# Mutations in an antibody Fv modelled against a Nocardia pentapeptide repeat protein

The target is a pentapeptide repeat-containing protein from Nocardia jinanensis, possibly a single domain of it.

Target sequence: MLLSGSGLDFTNSDLSGLDLLGAELSEAILTDVKLIGTDLYTAWLTAADIRRADLSGADLRKVQGRGCHAQHAVFHGADL

Starting Fv: VH: QVQLVQSGAELKKPGASVKLSCKASGYTFTDYEMSWVKQATGQGLEWIGEIVIYKGRAYYNEKFKGRATLTADKSTSTAYMELRSLRSEDSAVYFCARNDLPRGFDIWGTGTTVTVSS VL: DIQMTQSPSSLSASVGDRVTITCKASDHLYGDLAWYQQKPGQAPRLLISGASSLQTGVPSRFSGSGTGKDYTLTISSLQPEDFATYYCQQAARPRRTFGGGTKVEIK

Here is the predicted structure of the unmutated complex.
């Protein structure tokens, strides 16, 4: 099931461990968000703001991330 | 060589269902997503949905959600699209297309013509 | 949904002409734009992805450009085998949308 969160502000949220496969998060504000171990396979992050997000252990394979702001994001053990 | 071979033409009545097949060869089937695209006569191309074969999950254009079902059989490298409650406006050619992100739909199937008439 | 407005809808040109087709999106694509060629009775063929990346096996006379909402396909020297309908397609959002097509007819 495709989750739609395009353009929404998730700042400081904890989305860790969620099934976000194919999720529409284009232009979402994900600043300081926890995405630890989150399944983001084929997710849409076009122009999303993931600055300082923690994506440790996330499945980021085939993510669409053009224009994404990712300064200081953490990717320890993430699958790319 | 990489190719997608689709099932043959279908003639259906309104209210029926159709299940189209798309057999992949020449590549690792589970490494790529598969999309389905509609092209009605005199109309442009319209995306129906996509199956993430590796994880067995599908997502749909809202216009088709509830009527379209995408599946795949990994043992036969075959993707399927079922379209239910057929109407005359469903008459079209239906293509399967391999999604090679970020590159686009790099391999297209041969197309299956579906005709829905009373 | 991102609407894709493609122009012109058709054109006629001579062999050797430079042909330009434009595609305007209703929202920024960040370069996630593809071009396809479709000949009568055939499936579409991917020519260009990522706005400007030429697919393997596509002749170098085809090129793509653009940023933001405005994208262009150029055929630098039209050949007889290039008569076809051309479609742009955005891949910036999960629901892919296509332009209405440009039919190129060779005189």
């Amino acid at each position: 099931m495709l989750l739609s969160g395009s353009g929404l502000d998730f700042t400081n949220s904890d989305l860790s461990g969620l099934d976000l496969l194919g999720a529409e998060l284009s232009e979402a504000i994900l600043t300081d968000v926890k995405l630890i171990g989150t399944d983001l396979y084929t997710a849409w992050l076009t122009a999303a703001d993931i600055r300082r997000a923690d994506l440790s252990g996330a499945d980021l394979r085939k993510v669409q991330g053009r224009g994404c702001h990712a300064q200081h994001a953490v990717f320890h053990g993430a699958d790319l | 060589q990489v190719q997608l071979v689709q099932s043959g033409a279908e003639l259906k009545k309104p209210g029926a269902s159709v299940k189209l097949s798309c057999k992949a060869s020449g590549y690792t089937f589970t490494d790529y997503e598969m999309s389905w695209v509609k092209q009605a006569t005199g109309q442009g191309l319209e995306w129906i949905g996509e199956i993430v074969i590796y994880k067995g999950r599908a997502y749909y254009n809202e216009k088709f959600k509830g009527r379209a079902t995408l599946t795949a059989d990994k043992s036969t490298s075959t993707a399927y699209m079922e379209l239910r409650s057929l109407r005359s406006e469903d008459s079209a050619v239906y293509f399967c297309a391999r999604n090679d992100l970020p590159r686009g739909f790099d391999i297209w199937g041969t197309g299956t013509t579906v005709t829905v008439s009373s | 949904d991102i609407q894709m407005t493609q122009s012109p809808s058709s054109l006629s040109a001579s062999v050797g002409d430079r042909v330009t087709i434009t595609c305007k999106a209703s929202d920024h694509l960040y370069g996630d734009l593809a071009w396809y060629q479709q000949k009568p009775g055939q499936a579409p063929r991917l020519l260009i992805s990522g706005a400007s990346s030429l697919q393997t096996g596509v002749p170098s006379r085809f090129s793509g450009s653009g940023t933001g909402k405005d994208y262009t396909l150029t055929i630098s020297s039209l050949q007889p085998e290039d008569f076809a309908t051309y479609y742009c397609q955005q891949a910036a959002r999960p629901r892919r949308t296509f332009g209405g097509g440009t039919k190129v007819e060779i005189k």

The site comprises loops spanning Asp19 to Glu27, Asp39 to Ala47 and Lys62 to Gly67. Numbering is sequential along each chain. Antibody residues are marked heavy-chain or light-chain, and unmarked residues belong to the target. All structures, and all judgments of whether binding rises, falls or holds, come from computation rather than measurement.

## Light-chain A92S and P94R

In CDR-L3, light-chain Ala92 hydrogen-bonds to Thr46 through its backbone, and light-chain Pro94 rests against Leu2, Glu24 and Trp44. Following these mutations, predicted binding is greatly enhanced, and this candidate becomes the working design.

Light-chain Ser92 keeps the Thr46 bond. Light-chain Arg94 stays against Glu24 and Trp44 and hydrogen-bonds to the Gly22 backbone. Its own backbone, which unlike proline's has an amide hydrogen, bonds to Glu24. Heavy-chain Tyr59 also shifts from Leu2 to Leu21 and Gly22. The new bonds plausibly explain the gain, although neither mutation is tested alone.

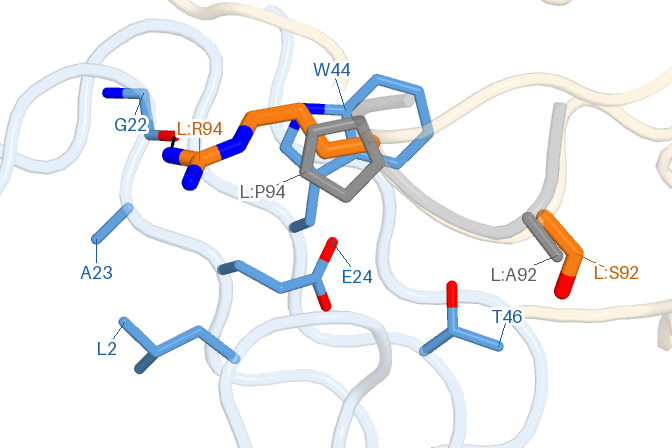
Light-chain P94R and A92S near Gly22, Glu24, Trp44 and Thr46, with old side chains in gray, new ones in orange and target residues in blue. The close-ups each come from a single predicted structure, whose polar contacts are dashed; the text goes by what most predictions agree on, which may be fewer bonds.

## Light-chain Y30F and D32A

In CDR-L1, light-chain Tyr30 lies against Thr46, Ala47, Arg66 and Gly67, while light-chain Asp32 forms a salt bridge with Arg66. Put simply, the candidate is predicted to stick about as tightly as the working design, which is retained.

Light-chain Phe30 preserves the packing and a backbone bond to Arg66, whereas light-chain Ala32 only grazes Arg66. Both the hydroxyl and the salt bridge appear dispensable.

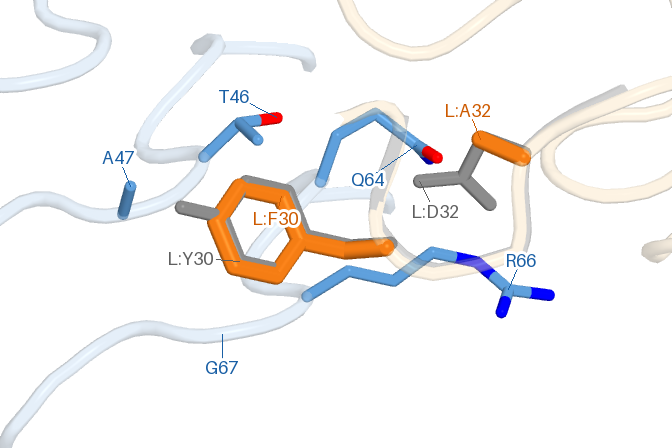
Light-chain Y30F and D32A with Thr46, Ala47, Arg66 and Gly67.

## Heavy-chain Y32A and Y59H

Heavy-chain Tyr32 in CDR-H1 brushes Lys62. Heavy-chain Tyr59 in CDR-H2 contacts Leu21 and Gly22 and hydrogen-bonds to the Leu21 backbone. The modelled result: no appreciable change in binding, and the working design stands.

Heavy-chain Ala32 remains peripheral. Heavy-chain His59 keeps the packing without the hydrogen bond, suggesting that this bond contributes little.

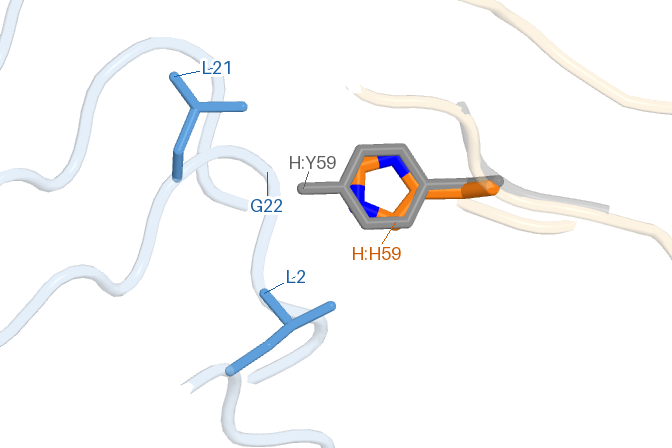
Heavy-chain Y59H with Leu2, Leu21 and Gly22.

## Heavy-chain Y54F and light-chain D32K

Heavy-chain Tyr54 in CDR-H2 rests on Tyr41, and light-chain Asp32 pairs with Arg66. The takeaway for these mutations is that predicted binding deteriorates, so neither is kept.

Heavy-chain Phe54 still meets Tyr41. Light-chain Lys32 hydrogen-bonds to Gln64, but light-chain Ala91 loses its backbone bond to that residue. Placing a positive charge against Arg66 may be the larger cost.

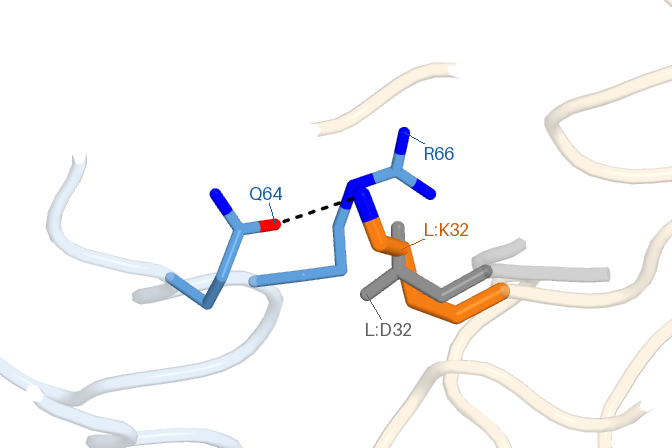
Light-chain D32K with Gln64 and Arg66.

## Heavy-chain L101M and light-chain D32V

Heavy-chain Leu101 in CDR-H3 contacts Lys62, and light-chain Asp32 again starts paired with Arg66. Once both mutations are made, the Fv is expected to grip about as tightly as the working design, which stays in place.

Heavy-chain Met101 reaches Thr42, Trp44, Lys62 and Gln64, and light-chain Val32 meets Gln64 and Arg66. However, the salt bridge is gone and light-chain Tyr30 loses packing against Arg66 and Gly67. Gains and losses may cancel.

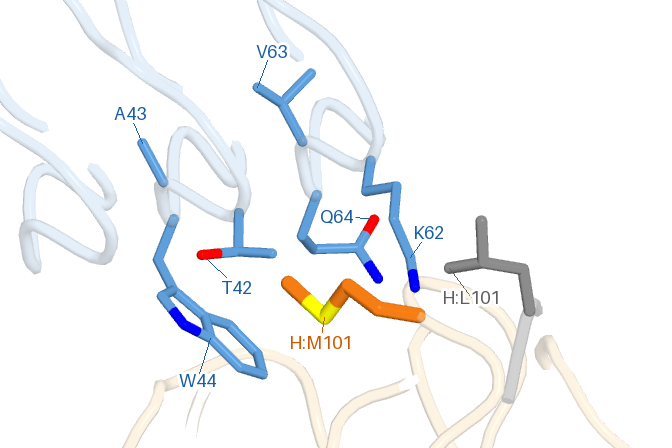
Heavy-chain L101M with Thr42, Trp44, Lys62 and Gln64.

## Light-chain D32A and A91D

These mutations replace light-chain Asp32, the partner of Arg66, and light-chain Ala91 in CDR-L3, whose backbone bonds to Gln64. The candidate's predicted affinity rises above that of the working design, and both mutations are carried forward.

Light-chain Asp91 retains the backbone bond, light-chain Ala32 makes only glancing contact, and light-chain Arg93 gains packing against Ser26. The earlier neutral pair containing D32A points tentatively to A91D, but the contacts do not clearly explain the gain.

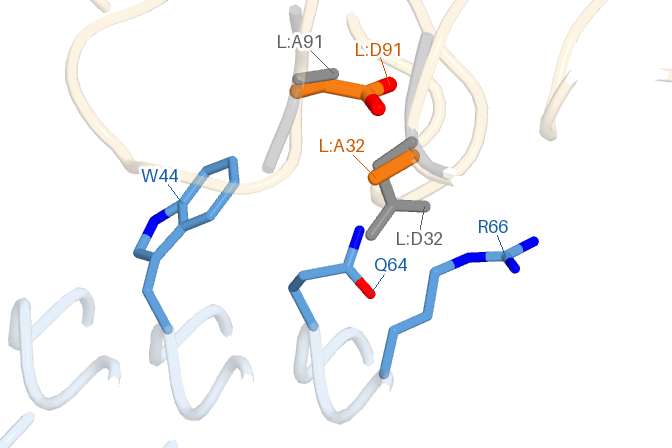
Light-chain D32A and A91D with Trp44, Gln64 and Arg66.

## Light-chain Y30D and R94V

Light-chain Tyr30 covers Thr46, Ala47, Arg66 and Gly67, while light-chain Arg94 engages Gly22, Glu24 and Trp44. Following these mutations, computed binding is sharply reduced, and the candidate is dropped.

Light-chain Asp30 loses the Ala47 contact and the backbone bond to Arg66. Light-chain Val94 retains the Glu24 and Trp44 contacts but cannot bond to Gly22 through its side chain. Losing the ring, the arginine or both could be responsible.

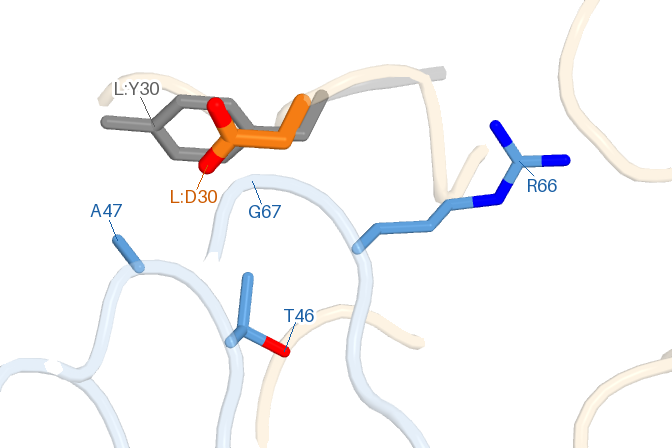
Light-chain Y30D with Thr46, Ala47, Arg66 and Gly67.

## Heavy-chain K55I and Y59F

In CDR-H2, heavy-chain Lys55 touches Leu21 and forms a salt bridge with Asp39, while heavy-chain Tyr59 bonds to the Leu21 backbone. Put simply, the pair is predicted to make the Fv stick less tightly, and it is set aside.

Both replacements keep their packing but lose these polar interactions. Because heavy-chain His59 lacks the same hydrogen bond without evident penalty, the Asp39 salt bridge is the likelier loss to matter.

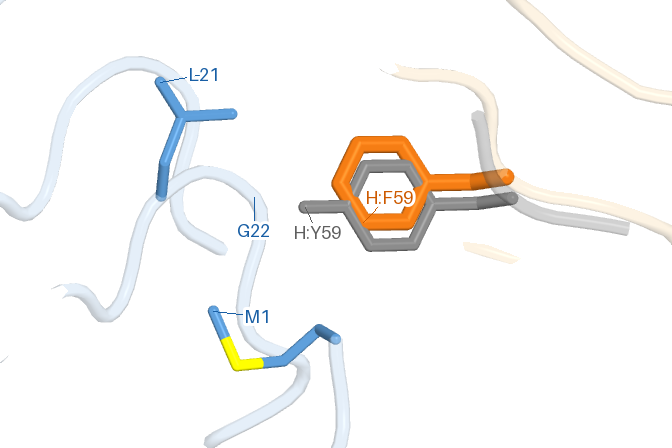
Heavy-chain Y59F with Met1, Leu21 and Gly22.

## Heavy-chain Y54R and N99T

Heavy-chain Tyr54 lies against Tyr41, whereas heavy-chain Asn99 in CDR-H3 has no persistent target contact. The computed result: a better binder, which becomes the working design.

Heavy-chain Arg54 still packs against Tyr41, and heavy-chain Thr99 makes no lasting contact. Nearby, heavy-chain Asp100 gains a salt bridge with Lys62 and heavy-chain Pro102 meets Val63. The benefit may be indirect, through a better-seated CDR-H3, and cannot be assigned to either mutation.

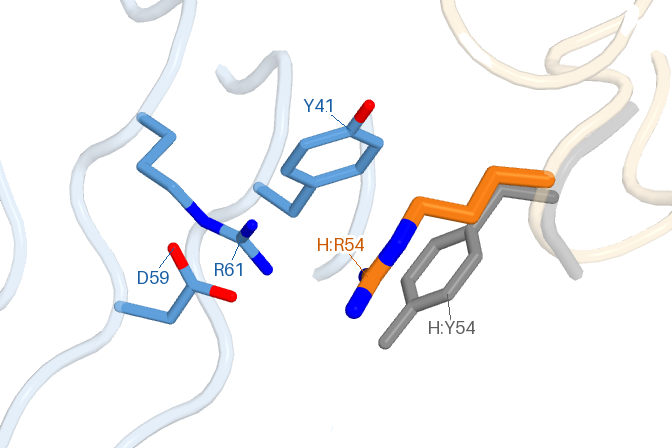
Heavy-chain Y54R with Tyr41, Asp59 and Arg61.

## Light-chain R93L and R96M

In CDR-L3, light-chain Arg93 contacts Ser26 and forms a salt bridge with Glu27, and light-chain Arg96 lies against Trp44. The takeaway is that predicted binding deteriorates severely, leaving the working design unchanged.

Light-chain Met96 still meets Trp44, but light-chain Leu93 scarcely reaches the target, and CDR-H3 loses contacts with Thr42 and Val63. Removing positive charge beside the acidic Glu24 and Glu27 is a plausible cause.

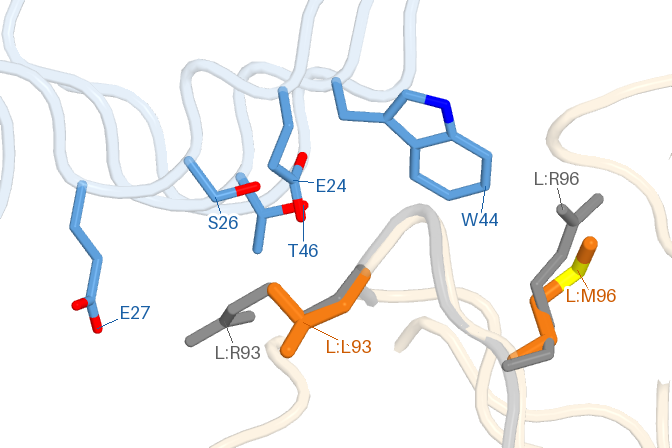
Light-chain R93L and R96M with Glu24, Ser26, Glu27 and Trp44.

## Heavy-chain D100F and light-chain S92E

Heavy-chain Asp100 pairs with Lys62, and the backbone of light-chain Ser92 bonds to Thr46. Once these mutations are made, the Fv is expected to grip far more loosely, so they are discarded.

Light-chain Glu92 hydrogen-bonds to Ser26, Trp44 and Thr46. Heavy-chain Phe100, however, finds no stable partner, and heavy-chain Glu33 loses packing against Lys62. Weaker engagement of Lys62, or added negative charge near Glu27, may outweigh the new bonds.

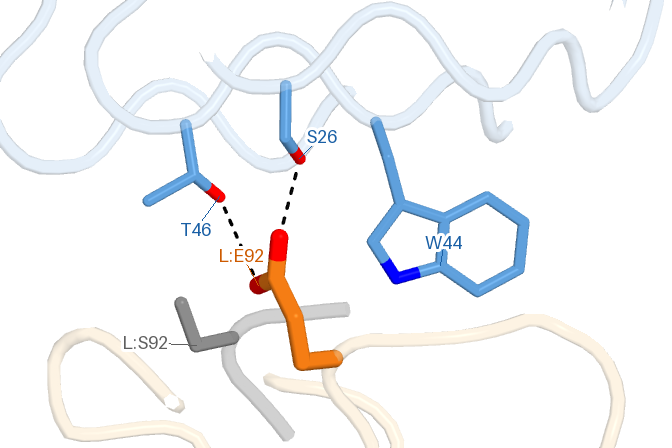
Light-chain S92E with Ser26, Trp44 and Thr46.

## Heavy-chain R54E and light-chain A32L

Heavy-chain Arg54 rests on Tyr41, while light-chain Ala32 just skims Gln64 and Arg66. This candidate's predicted affinity sinks far below that of the working design, and it is not adopted.

Heavy-chain Glu54 keeps the Tyr41 contact but reverses the charge near Asp59. Light-chain Leu32 packs against Gln64 and Arg66, while light-chain Tyr30 loses packing against Arg66 and Gly67. Similar displacement accompanies the neutral D32V candidate, so the charge reversal is the stronger suspect.

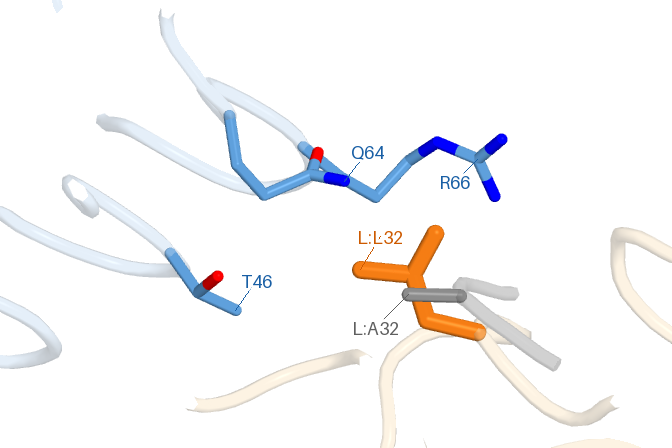
Light-chain A32L with Thr46, Gln64 and Arg66.

## Heavy-chain R54L and light-chain R94I

Heavy-chain Arg54 contacts Tyr41, and light-chain Arg94 bonds to Gly22 and Glu24. Following these mutations, modelled binding is reduced, and both arginines are retained.

The replacements preserve the packing and the backbone bond to Glu24, but the Gly22 bond disappears. Hydrophobic contact alone seems insufficient at one or both positions.

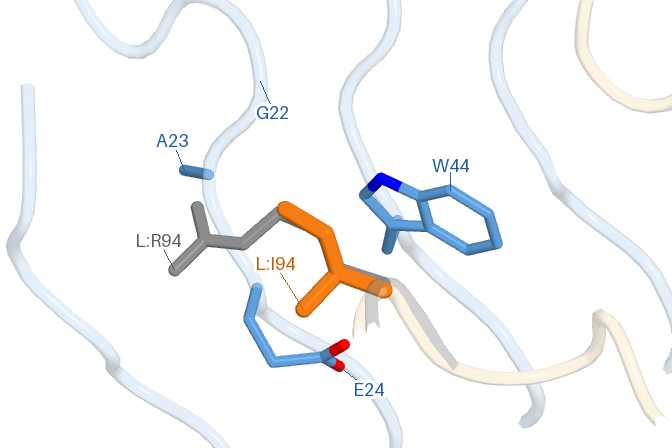
Light-chain R94I with Gly22, Ala23, Glu24 and Trp44.

## Heavy-chain L101D and light-chain R93Y

Heavy-chain Leu101 now sits against Thr42, Trp44 and Lys62, and light-chain Arg93 pairs with Glu27. Put simply, this candidate is predicted to stick much less tightly, and it goes no further.

Light-chain Tyr93 replaces the salt bridge with a hydrogen bond. Heavy-chain Asp101 has no stable contact, and heavy-chain Asp100 loses its bridge to Lys62. A carboxylate probably suits this partly nonpolar patch poorly, although both mutations may contribute.

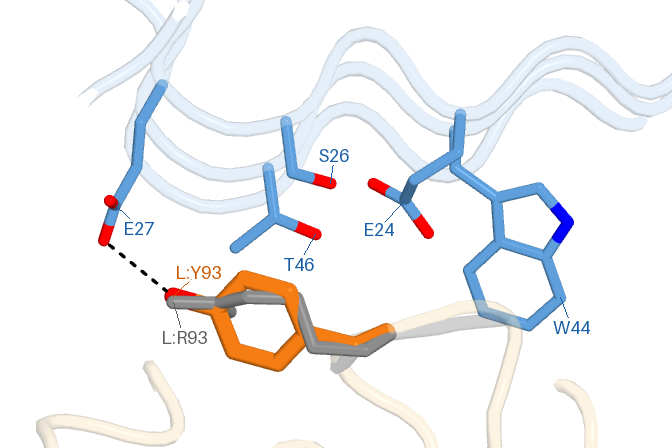
Light-chain R93Y with Glu24, Ser26, Glu27 and Trp44.

## Heavy-chain R54E and light-chain R96L

Heavy-chain Arg54 and light-chain Arg96 lie against the rings of Tyr41 and Trp44, respectively. The predicted result: a much worse binder, so the working design remains.

Light-chain Leu96 keeps the Trp44 contact, but heavy-chain Glu54 disengages, and the bridge from heavy-chain Asp100 to Lys62 is lost. Arginine can interact favorably with aromatic rings through its charge, which neither replacement reproduces.

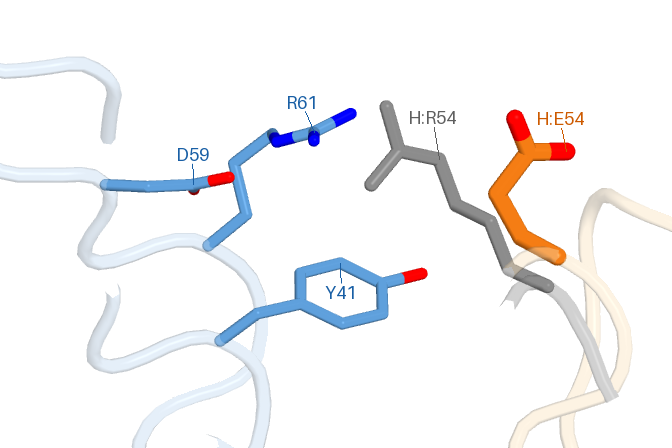
Heavy-chain R54E with Tyr41, Asp59 and Arg61.

## Heavy-chain R54Y and light-chain R93T

Heavy-chain Arg54, against Tyr41, reverts to tyrosine, while light-chain Arg93, against Ser26 and Glu27, becomes threonine. The takeaway is that computed binding deteriorates, and neither mutation is kept.

Heavy-chain Tyr54 maintains the packing, but light-chain Thr93 is short and makes only marginal contact. As with leucine and tyrosine at that position, loss of the Glu27 salt bridge is a likely contributor.

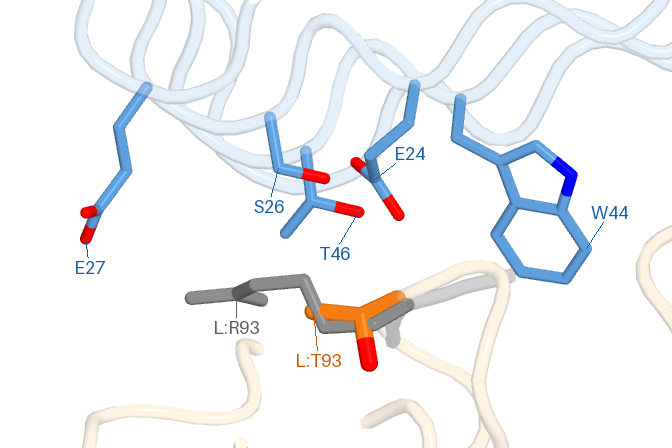
Light-chain R93T with Glu24, Ser26, Glu27 and Trp44.

## Heavy-chain D31G and P102F

Heavy-chain Asp31 in CDR-H1 bonds to Lys62 through its backbone, and heavy-chain Pro102 fits against Lys62, Val63 and Gln64. Once both are replaced, the Fv is expected to grip far more loosely than the working design, which is retained.

Heavy-chain Gly31 preserves the backbone bond. Heavy-chain Phe102 only brushes Gln64, and heavy-chain Asp100 again loses its salt bridge. Proline's compact, rigid ring may hold CDR-H3 in place.

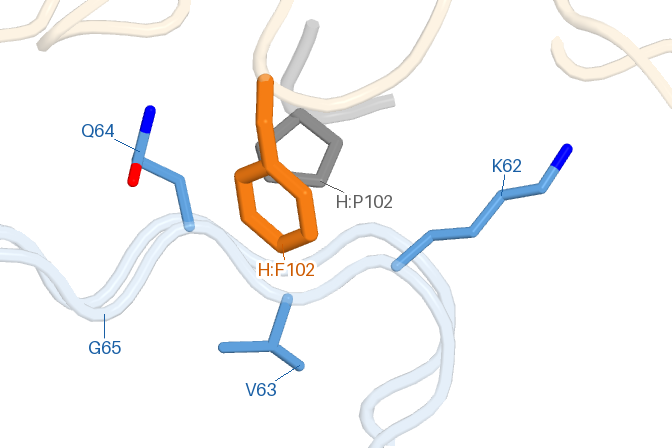
Heavy-chain P102F with Lys62, Val63, Gln64 and Gly65.

## The final design

The best design carries heavy-chain Y54R and N99T with light-chain D32A, A91D, A92S and P94R. It is predicted to bind far better than the starting Fv, with a confidently modelled interface.

Final Fv: VH: QVQLVQSGAELKKPGASVKLSCKASGYTFTDYEMSWVKQATGQGLEWIGEIVIRKGRAYYNEKFKGRATLTADKSTSTAYMELRSLRSEDSAVYFCARTDLPRGFDIWGTGTTVTVSS VL: DIQMTQSPSSLSASVGDRVTITCKASDHLYGALAWYQQKPGQAPRLLISGASSLQTGVPSRFSGSGTGKDYTLTISSLQPEDFATYYCQQDSRRRRTFGGGTKVEIK

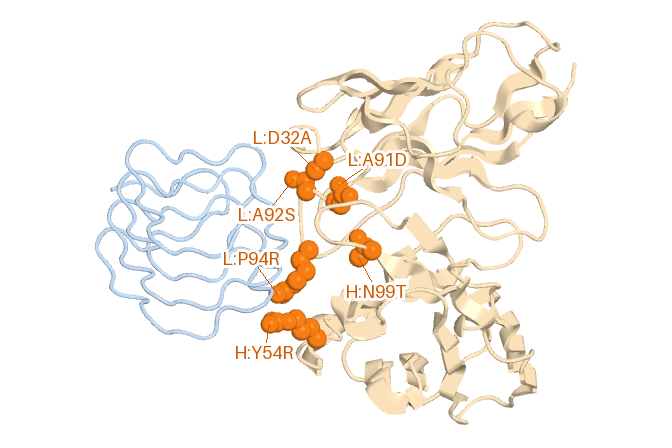
The final complex, with the target in pale blue, the Fv in pale orange and side chains that differ from the start as orange spheres.

## What the target wants from a binder

Because mutations come in pairs, preferences at single positions are inferences. The predictions favor positive side chains along the acidic part of the site: light-chain Arg93 at Glu27, light-chain Arg94 at Gly22 and Glu24, and heavy-chain Lys55 at Asp39. Heavy-chain Arg57 also pairs with Asp19, although it is never varied. Arginine appears to suit the aromatic residues too, with heavy-chain Arg54 on Tyr41 and light-chain Arg96 on Trp44.

Around Lys62, the predictions favor acidic partners, heavy-chain Glu33 and Asp100, alongside leucine or methionine at heavy-chain 101 and proline at heavy-chain 102. Near Gln64 and Arg66, they favor an aromatic ring at light-chain 30 and a small residue at light-chain 32 paired with light-chain Asp91, with no evident need for a salt bridge to Arg66.

The predictions disfavor removing the CDR-L3 arginines, placing acids at heavy-chain 54 or 101 or light-chain 30 or 92, putting lysine against Arg66, and introducing bulky rings at heavy-chain 100 or 102. Added contacts do not reliably improve predicted binding when the existing charge pairs and loop packing are disturbed.